Researcher: The target is a peptidyl-prolyl cis-trans isomerase from Candidatus Pacearchaeota: MAETVKKNDFIEINFTGKIKDGKIFDTTVKEMAEKEKLESQHKFEPFRLCVGQEMIISGVDSSFIGKKANEEYNIEVSPEKGFGKRNPNMMKIVSLNYFKQQNIMPQPGMYFNINNVLARIASVSGGRVILDFNNPLSGKNLVYDIKIRKLIMDVKEKAEILTEYFLGLPEDKFKIELNEKNISVSMETEMNEKLKKVLKEKIKEILNFDVVFEIEKSKREEK
The starting binder is a nanobody, numbered sequentially: QVQLVESGGGLVQAGGSLRLSCAASGRYSEILIMGWFRQAPGKERDIVAAILYDEGSTYYADSVKGRFTISRDNAKNTVYLQMNSLKPEDTAVYYCNADTYNPRTGKFSQSWGQGTQVTVSS

The predicted pose of the binder on its target:
């Protein structure tokens, strides 16, 4: 029985994050998003996570340690524990020809992957493209309002949280079944083997279960 | 990251039309850019078209300008590629691609669909 949150505990939280003295950039609370006119591509709902697994920025993740269910608190997060310091050396100038050779038309504000690092196009002028590899929130002091709604104790729910996060699948795209020593993860389609290996390692480390992956052939027949 | 599912490929005669769809699903990730790439036999994968999610700005490769149109349906998290006046040179496997951002971790990633075959016969 856990009285306070520890690393590898599973929790459900509500939060609102804002730039200090600035605007909200993220929230789980629908009413807050509507009030502040924050748009999002995902539903505004409580966030379930495994503490200490970097499922949220480090300043927030570390703040959970020692807290209790139903606890509400406010924290300020420095850039170092948030989205990082702004680094002028992460602004690069490249030739427009580089993009033309890749069949890309660069436009300011556009994001794209360069050598496994995402960059934003800051400007396009004079045959040159200025790339910004900084996170948009880098260099910002942040303020978070946080409520820990509950600790999650059910092993199946814990496995679902890890599976969602490490495979990047919504809950309706996989099924979890518990056996005495195994967790069966059933999916409609094959997933990347590297992702499955990471999930298997994390479930063993955190939950002490072995994982078996299966493809749901019967679901294909019934559709 | 997000899961991408393409549909709408097939066999069509030159001069015909096809409409590709790509549905995105995932959790906690916001899509910044979605687009289409294609890979013809023996060729490298090339960008075809892209759409920025915030502004709606579009990009088209020179070889498809005026013939292809990318559009999106935000309510369904779906991107479409309307392909008109198809040529045998358009024959390829077409891949949906997304560049995404997780606002909770600050991480960026790419996701790819499995691909859908488009074959244009003369």
């Amino acid at each position: 029985m856990a009285e306070t949150v520890k690393k590898n505990d599973f929790i459900e939280i509500n939060f609102t994050g804002k730039i200090k003295d600035g605007k909200i950039f993220d929230t789980t609370v629908k009413e807050m998003a509507e009030k502040e006119k924050l748009e999002s591509q995902h539903k505004f709902e409580p966030f379930r996570l495994c503490v200490g697994q970097e499922m949220i920025i480090s300043g927030v993740d570390s703040s959970f340690i020692g807290k209790k269910a139903n606890e509400e608190y406010n924290i300020e997060v420095s850039p170092e524990k948030g989205f990082g310091k702004r680094n002028p050396n992460m602004m690069k100038i490249v030739s427009l020809n580089y993009f033309k050779q890749q069949n890309i038309m660069p436009q300011p504000g556009m994001y794209f992957n360069i050598n496994n690092v995402l960059a934003r196009i800051a400007s396009v002028s004079g045959g040159r493209v200025i790339l910004d590899f900084n996170n948009p929130l880098s260099g910002k002091n942040l303020v978070y309002d946080i409520k820990i709604r509950k600790l999650i104790m059910d092993v199946k729910e814990k496995a679902e949280i890890l599976t969602e996060y490490f495979l990047g699948l919504p809950e309706d795209k996989f099924k979890i079944e518990l056996n005495e020593k195994n967790i069966s993860v059933s999916m409609e389609t094959e997933m990347n083997e590297k992702l499955k290996k990471v999930l298997k390692e994390k479930i063993k480390e955190i939950l002490n279960f072995d994982v078996v992956f299966e493809i749901e052939k019967s679901k294909r027949e019934e559709k | 990251q997000v899961q991408l599912v393409e549909s709408g490929g097939g066999l069509v005669q030159a001069g015909g039309s096809l409409r590709l769809s790509c549905a995105a699903s995932g959790r906690y990730s916001e899509i910044l850019i979605m687009g289409w790439f294609r890979q013809a036999p023996g060729k490298e994968r090339d960008i075809v078209a892209a759409i920025l999610y915030d502004e709606g700005s579009t990009y088209y490769a020179d070889s498809v300008k005026g013939r292809f149109t990318i559009s999106r349906d935000n309510a369904k998290n779906t991107v479409y590629l309307q392909m008109n006046s198809l040529k045998p040179e358009d024959t390829a496997v077409y891949y949906c691609n997304a560049d995404t951002y997780n606002p909770r971790t600050g991480k960026f990633s790419q996701s790819w669909g499995q691909g859908t075959q488009v074959t244009v016969s003369s």

Modeller: Every structure and binding outcome here is a computed prediction, and none has been measured.

Researcher: The first design changes the binder's Leu52 to Asp and Ser57 to Ile, both in CDR2 and neither in steady contact with the target. Is the interaction likely to be reinforced?

Modeller: Yes, likely reinforced, and this becomes the current lead. Ile57 rests against the target's Gln107 and Met110, while Asp52 still has no steady partner. Binder Ser29 also gains a backbone hydrogen bond to target His42. The added hydrophobic contact plausibly helps, though neither change is tried alone.

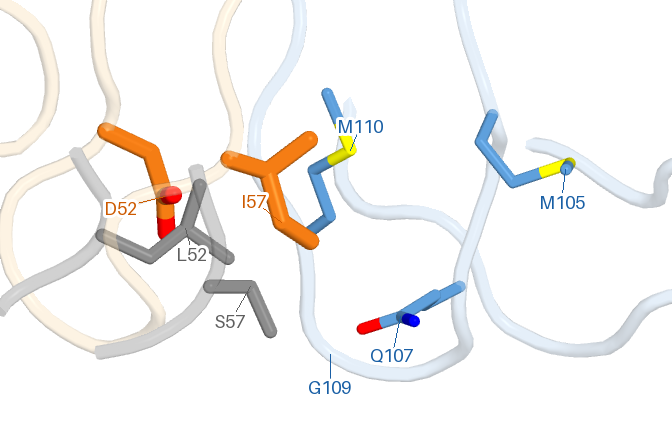
Ser57 to Ile and Leu52 to Asp appear near target Gln107 and Met110, with old side chains gray, new ones orange and target residues blue. These views use one predicted model apiece and draw its polar contacts as dashes; only those that persist from model to model count as bonds in the text.

Researcher: In CDR3, take Pro103 to Leu, Arg104 to Trp and Gly106 to Ile. Pro103 grazes the target's Asp26 and Phe83, and Gly106's backbone hydrogen-bonds to Asn135. Arg104 lies against Phe15, Phe47 and Ile56, salt-bridges Asp26 and pairs backbones with Ile57. Does predicted binding rise, fall or hold?

Modeller: It falls sharply, with no dependable bound structure. Tryptophan cannot make the salt bridge, and the other changes could distort the loop, so the cause may be shared.

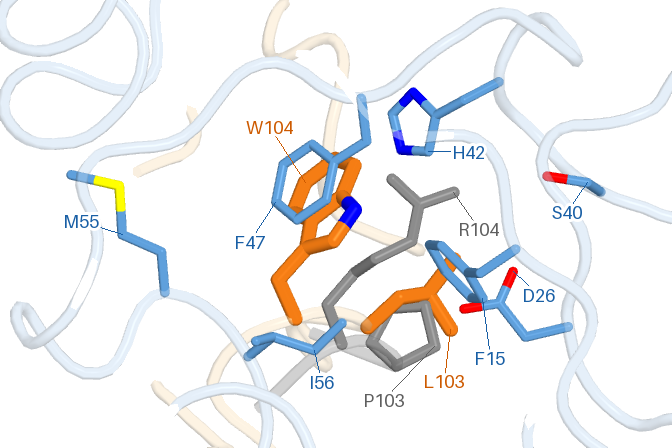
Arg104 to Trp and Pro103 to Leu are overlaid on the earlier pose, near target Phe15, Asp26 and Phe47.

Researcher: What about Tyr53 to Leu with Arg104 to Met? Tyr53, in CDR2, touches the target's Gln41, and Arg104 has the partners just described. What is expected for binding?

Modeller: Decline, and a large one: the binder cannot be placed reliably. Methionine is long and flexible like arginine but uncharged, which suggests hydrophobic contact alone is insufficient here. Losing Tyr53 may also contribute.

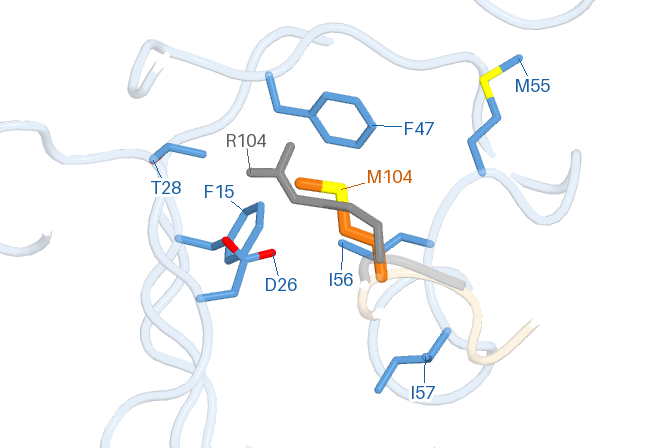
Arg104 to Met is shown among target Phe15, Asp26, Phe47 and Ile56.

Researcher: Next come Ile33 to Tyr, Asp54 to Gly and Tyr101 to Phe. Ile33, in CDR1, contacts the target's Tyr111 and Phe112, Asp54 has no steady partner, and CDR3's Tyr101 skims Phe83 and Asn135. Is a stronger interaction likely?

Modeller: Yes, likely stronger, and all three carry forward. Tyr33 keeps the old contacts and adds target Asn113 and Leu118. Phe101 settles against Phe83, Asn135 and Leu137, while Gly54 brushes Gly109 and Tyr111. The larger ring at 33 probably covers more surface, and dropping the hydroxyl at 101 may suit its largely nonpolar surroundings, but their shares cannot be separated.

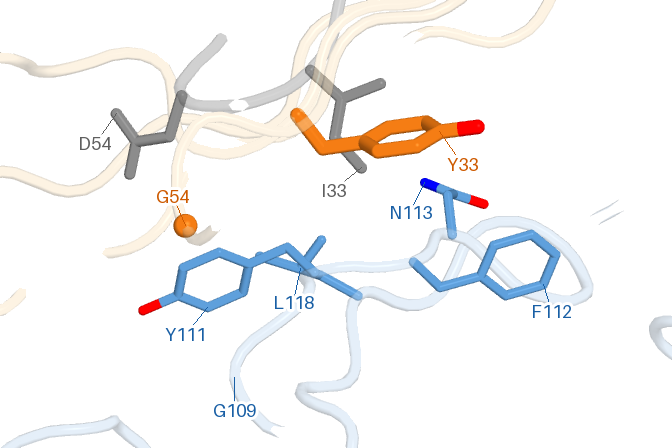
Ile33 to Tyr and Asp54 to Gly appear beside target Gly109, Tyr111, Asn113 and Leu118.

Researcher: Consider Leu32 to Tyr and Thr105 to Tyr. Leu32 sits against the target's Tyr111 and Leu118, and Thr105 against Met55. Does this raise, lower or preserve modelled binding?

Modeller: It lowers it greatly, leaving no trustworthy pose. Either ring might be too bulky for its site, particularly at 105, immediately beside the binder's Arg104.

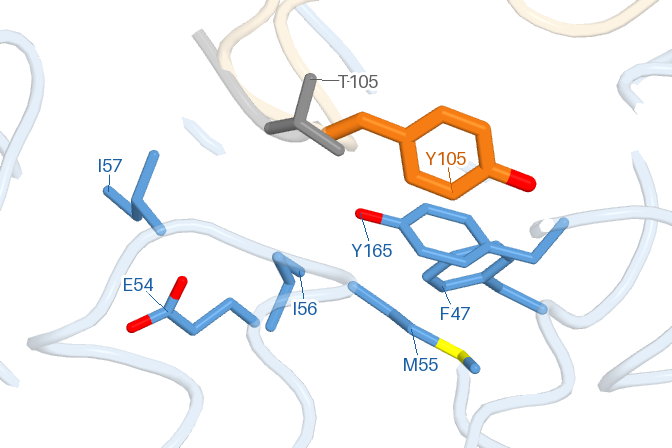
Thr105 to Tyr is shown near target Glu54, Met55 and Ile56.

Researcher: Now Ser29 to Ala and Arg104 to Glu. Ser29, in CDR1, only grazes the target's Gln41, while Arg104 holds its salt bridge to Asp26. What is the predicted consequence?

Modeller: A steep decline, without a credible complex. Glutamate would put a negative charge beside target Asp26, turning attraction into repulsion. That seems a likelier cause than trimming Ser29.

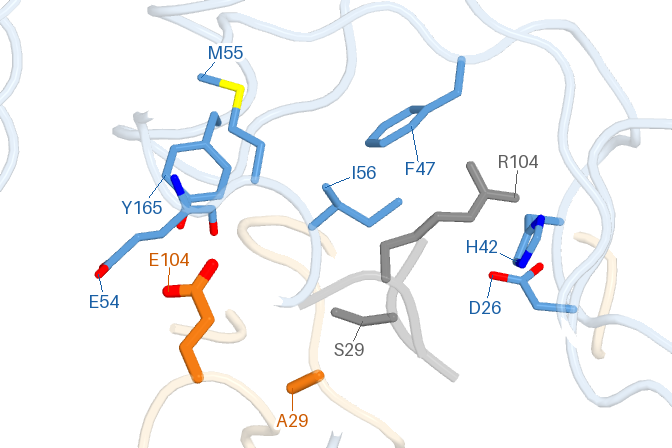
Arg104 to Glu and Ser29 to Ala are overlaid on the earlier pose, with target Asp26, His42 and Phe47.

Researcher: Suppose Arg27 to His accompanies Thr105 to Tyr. Arg27, in CDR1, forms salt bridges with the target's Glu45, Glu164 and Glu171, though it is also near the like-charged Arg48. Thr105 touches Met55. Is the interaction likely to be reinforced?

Modeller: No, likely badly undermined, and the binder's placement becomes uncertain. Mostly neutral histidine would weaken the attraction to those glutamates. However, both designs containing Tyr105 lose their pose, which casts suspicion on that ring.

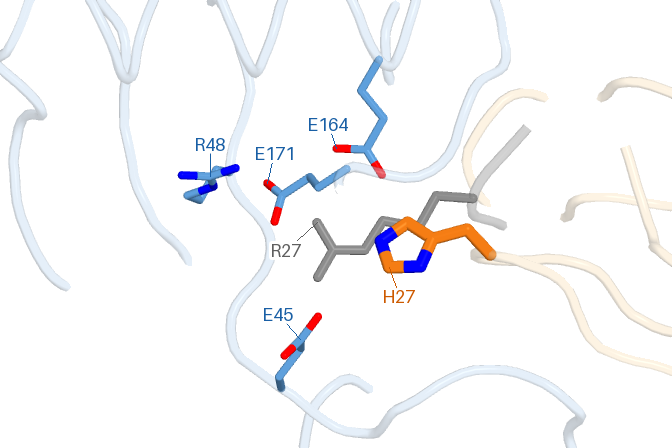
Arg27 to His is shown with target Glu45, Arg48, Glu164 and Glu171.

Researcher: And Tyr28 to Gln with Arg104 to Tyr? Tyr28 leans on the target's His42 and Phe47, and Arg104 shares Phe47 while also touching Phe15 and Asp26. Which way is binding expected to move?

Modeller: Far down, again with no reliable structure. Every replacement of Arg104 has ended this way, always alongside other changes. I infer that the site needs a positive charge on a long aliphatic stem, though losing Tyr28's ring could hurt too.

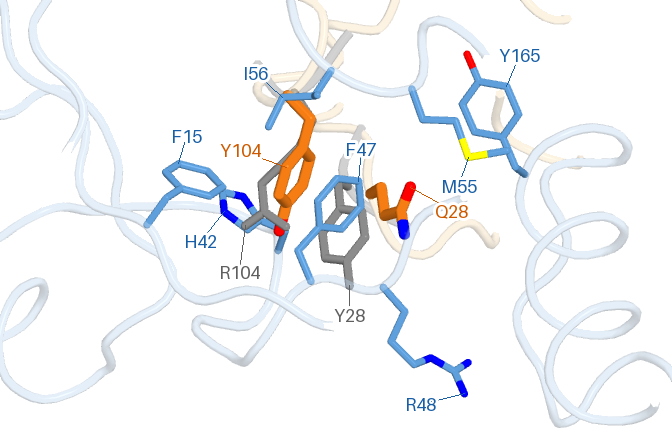
Arg104 to Tyr and Tyr28 to Gln appear around target Phe15, His42 and Phe47.

Researcher: Take Ile31 to Asn, Gly54 to His and Phe108 to Ser. Ile31 touches the target's Gln41 and hydrogen-bonds to it through the backbone. Gly54 skims Gly109 and Tyr111, and Phe108, in CDR3, covers Asn135 and Pro136. Your prediction?

Modeller: Decline. Asn31 adds a hydrogen bond to target Gln41 and His54 grazes Gly109, but Ser108 loses steady contact. Binder Tyr28 and Glu30 also let go of target His42. The extra bond apparently cannot offset those losses.

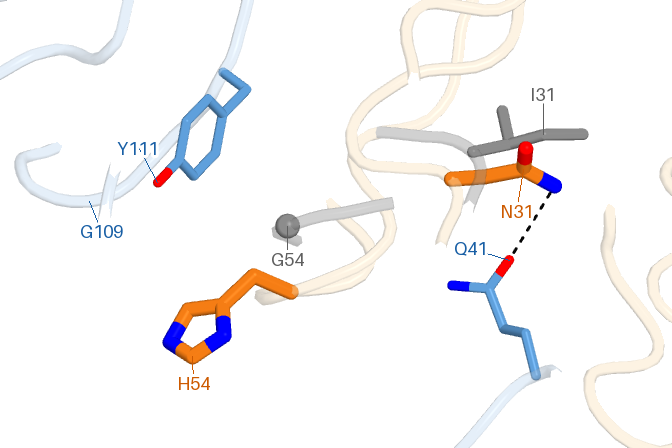
Ile31 to Asn and Gly54 to His are shown with target Gln41, Gly109 and Tyr111.

Researcher: In CDR1, what of Gly26 to Asp and Tyr33 to Asn? Gly26 has no steady partner, while Tyr33 spans the target's Tyr111, Phe112, Asn113 and Leu118. Is binding likely to strengthen?

Modeller: No, likely to weaken. Asn33 trades that broad coverage for a hydrogen bond to target Tyr111's backbone, and Asp26 just reaches His42 and Lys43. Binder Leu32 also loses target Leu118, although contacts form elsewhere. A small polar side chain probably leaves too much of this patch uncovered.

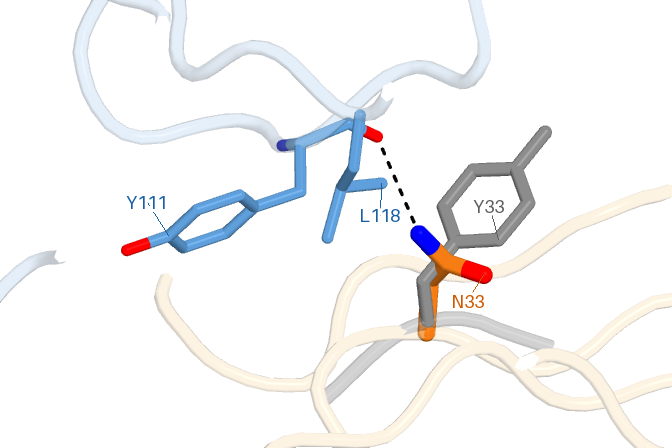
Tyr33 to Asn appears beside target Tyr111 and Leu118, with the old binder overlaid on the new pose.

Researcher: Then there are Glu55 to Val and Asp99 to His. Glu55, in CDR2, rests on the target's Gly109 and Met110. Asp99, in CDR3, hydrogen-bonds to Asn113 and touches Leu118. Does predicted binding rise, fall or hold?

Modeller: It rises, making this the current lead. Val55 keeps the same partners, and His99 retains target Leu118 without the hydrogen bond. The contacts do not explain the gain well. Possibly both sites benefit from shedding a negative charge beside hydrophobic surface.

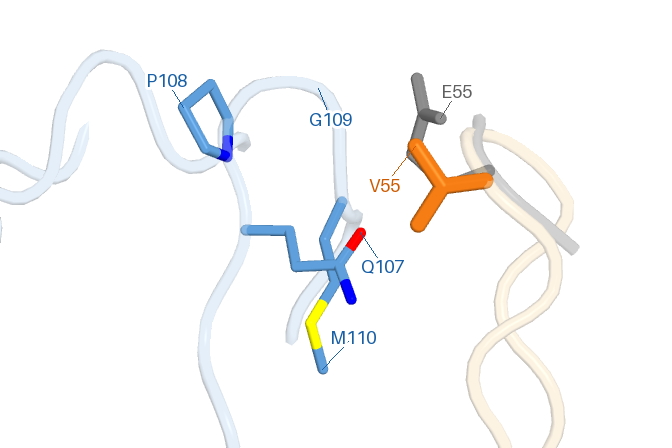
Glu55 to Val is shown against target Gly109 and Met110.

Researcher: How about Leu32 to Asn, Val55 to Phe and Gly106 to Leu? Leu32 contacts the target's Tyr111 and Leu118, Val55 contacts Gly109 and Met110, and Gly106's backbone bonds to Asn135. What consequence is expected?

Modeller: A severe decline, with no convincing bound arrangement. Asn32 gives up hydrophobic character, Phe55 adds bulk, and Leu106 may crowd a turn that needs glycine's flexibility. Any of them could be responsible.

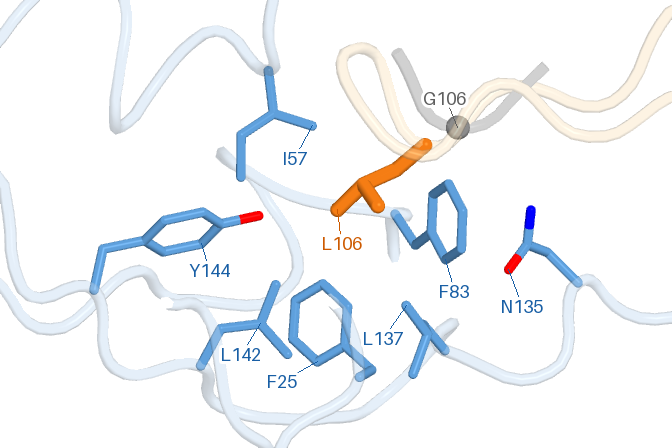
Gly106 to Leu is shown near target Ile57, Phe83, Asn135 and Leu137.

Researcher: In CDR3, consider Lys107 to Arg and Phe108 to Leu. Lys107 brushes the target's Tyr165, and Phe108 lies over Asn135 and Pro136. Is the interaction likely to be reinforced?

Modeller: No, likely left about as it is, so the current lead stays. Arg107 hydrogen-bonds to target Tyr165, and Leu108 keeps Pro136 but loses Asn135. The effects may cancel, or both may be small.

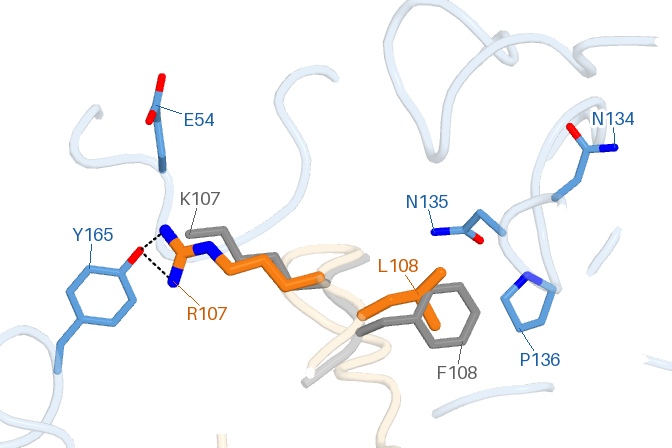
Phe108 to Leu and Lys107 to Arg appear with target Asn135, Pro136 and Tyr165.

Researcher: Now pair Arg27 to His with Val55 to Tyr. Arg27 bridges to the target's glutamates, and Val55 sits on Gly109 and Met110. Does this raise, lower or preserve computed binding?

Modeller: It lowers it. His27 hydrogen-bonds to target Glu164 but makes no salt bridges, Tyr55 loses Met110, and binder Asp52 loses a contact with target Tyr111. Either change could cost something. The pose survives with His27, which further implicates Tyr105 in the earlier pairing.

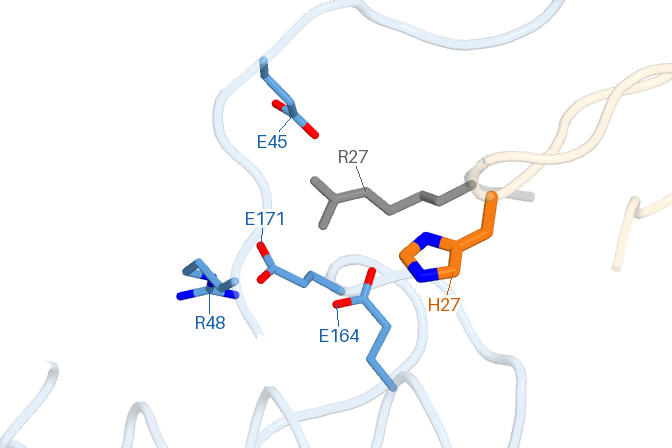
Arg27 to His is shown among target Glu45, Arg48, Glu164 and Glu171.

Researcher: What follows from Tyr33 to Leu and Gly106 to His? Tyr33 now touches the target's Asn113 and Leu118, and Gly106 keeps its backbone bond to Asn135. Briefly, what is predicted?

Modeller: A large decline. Leu33 retains those partners and adds target Phe112. His106 meets Ile57 and Phe83 but loses the Asn135 bond, and binder Glu30 loses its hydrogen bonds to target Ser40, Gln41 and His42. A side chain at 106 may shift the whole binder, consistent with the other replacements there, although none is isolated.

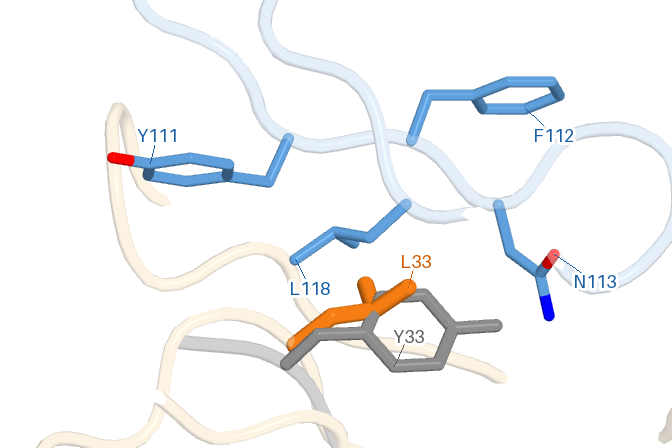
Tyr33 to Leu appears beside target Tyr111, Phe112, Asn113 and Leu118.

Researcher: Take Arg27 to Pro and Pro103 to Thr. Arg27 has its salt bridges to the target's Glu45, Glu164 and Glu171, and Pro103 rests against Asp26. Is a stronger interaction likely?

Modeller: No, likely much the same, and neither change is kept. Pro27 only grazes target Glu164, while Thr103 adds a hydrogen bond to Asp26. Binder Phe108 gains target Asn134, and Gly106 loses its Asn135 bond. Unless these gains compensate, Arg27's salt bridges matter less than they appear to, and Gly106's value may lie more in its size than its bond.

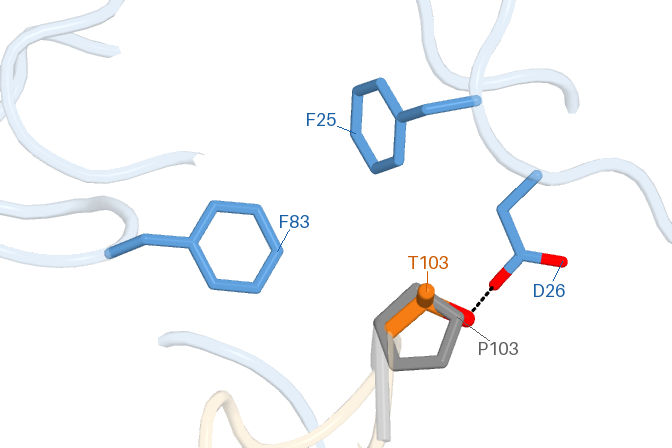
Pro103 to Thr is shown near target Phe25, Asp26 and Phe83.

Researcher: Which design is best overall?

Modeller: The one that introduces Val55 and His99, retaining Tyr33, Asp52, Gly54, Ile57 and Phe101. It has a confidently modelled interface and is predicted to bind far better than the start: QVQLVESGGGLVQAGGSLRLSCAASGRYSEILYMGWFRQAPGKERDIVAAIDYGVGITYYADSVKGRFTISRDNAKNTVYLQMNSLKPEDTAVYYCNAHTFNPRTGKFSQSWGQGTQVTVSS

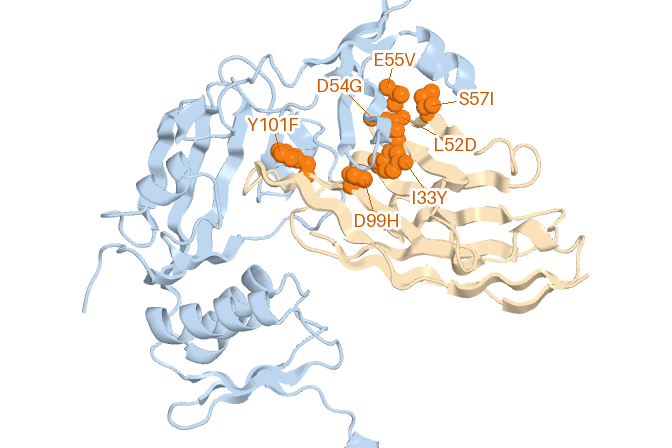
The whole final complex shows the target in pale blue, the binder in pale orange and side chains differing from the start as orange spheres.

Researcher: What does this target want from a binder?

Modeller: With the caution that every change comes in combination, the predictions favor binder Arg104 as the anchor, pairing with target Asp26 beside Phe15 and Phe47. Around it they favor a small Thr105, glycine at 106, Phe101 against target Phe83 and Leu137, and a hydrophobic side chain at 108 over Pro136.

On the target's stretch from Gln107 to Leu118, they favor hydrophobic coverage by binder Leu32, Tyr33, Val55 and Ile57, with His99 alongside. The binder's Tyr28 covers target Phe47 and its Glu30 hydrogen-bonds to the loop around Gln41, while Arg27 appears more negotiable.

They disfavor removing or reversing the charge at binder position 104, adding bulk at 105 or 106, placing rings at 32 or 55, and trading broad contact at 33 or 108 for a small polar side chain.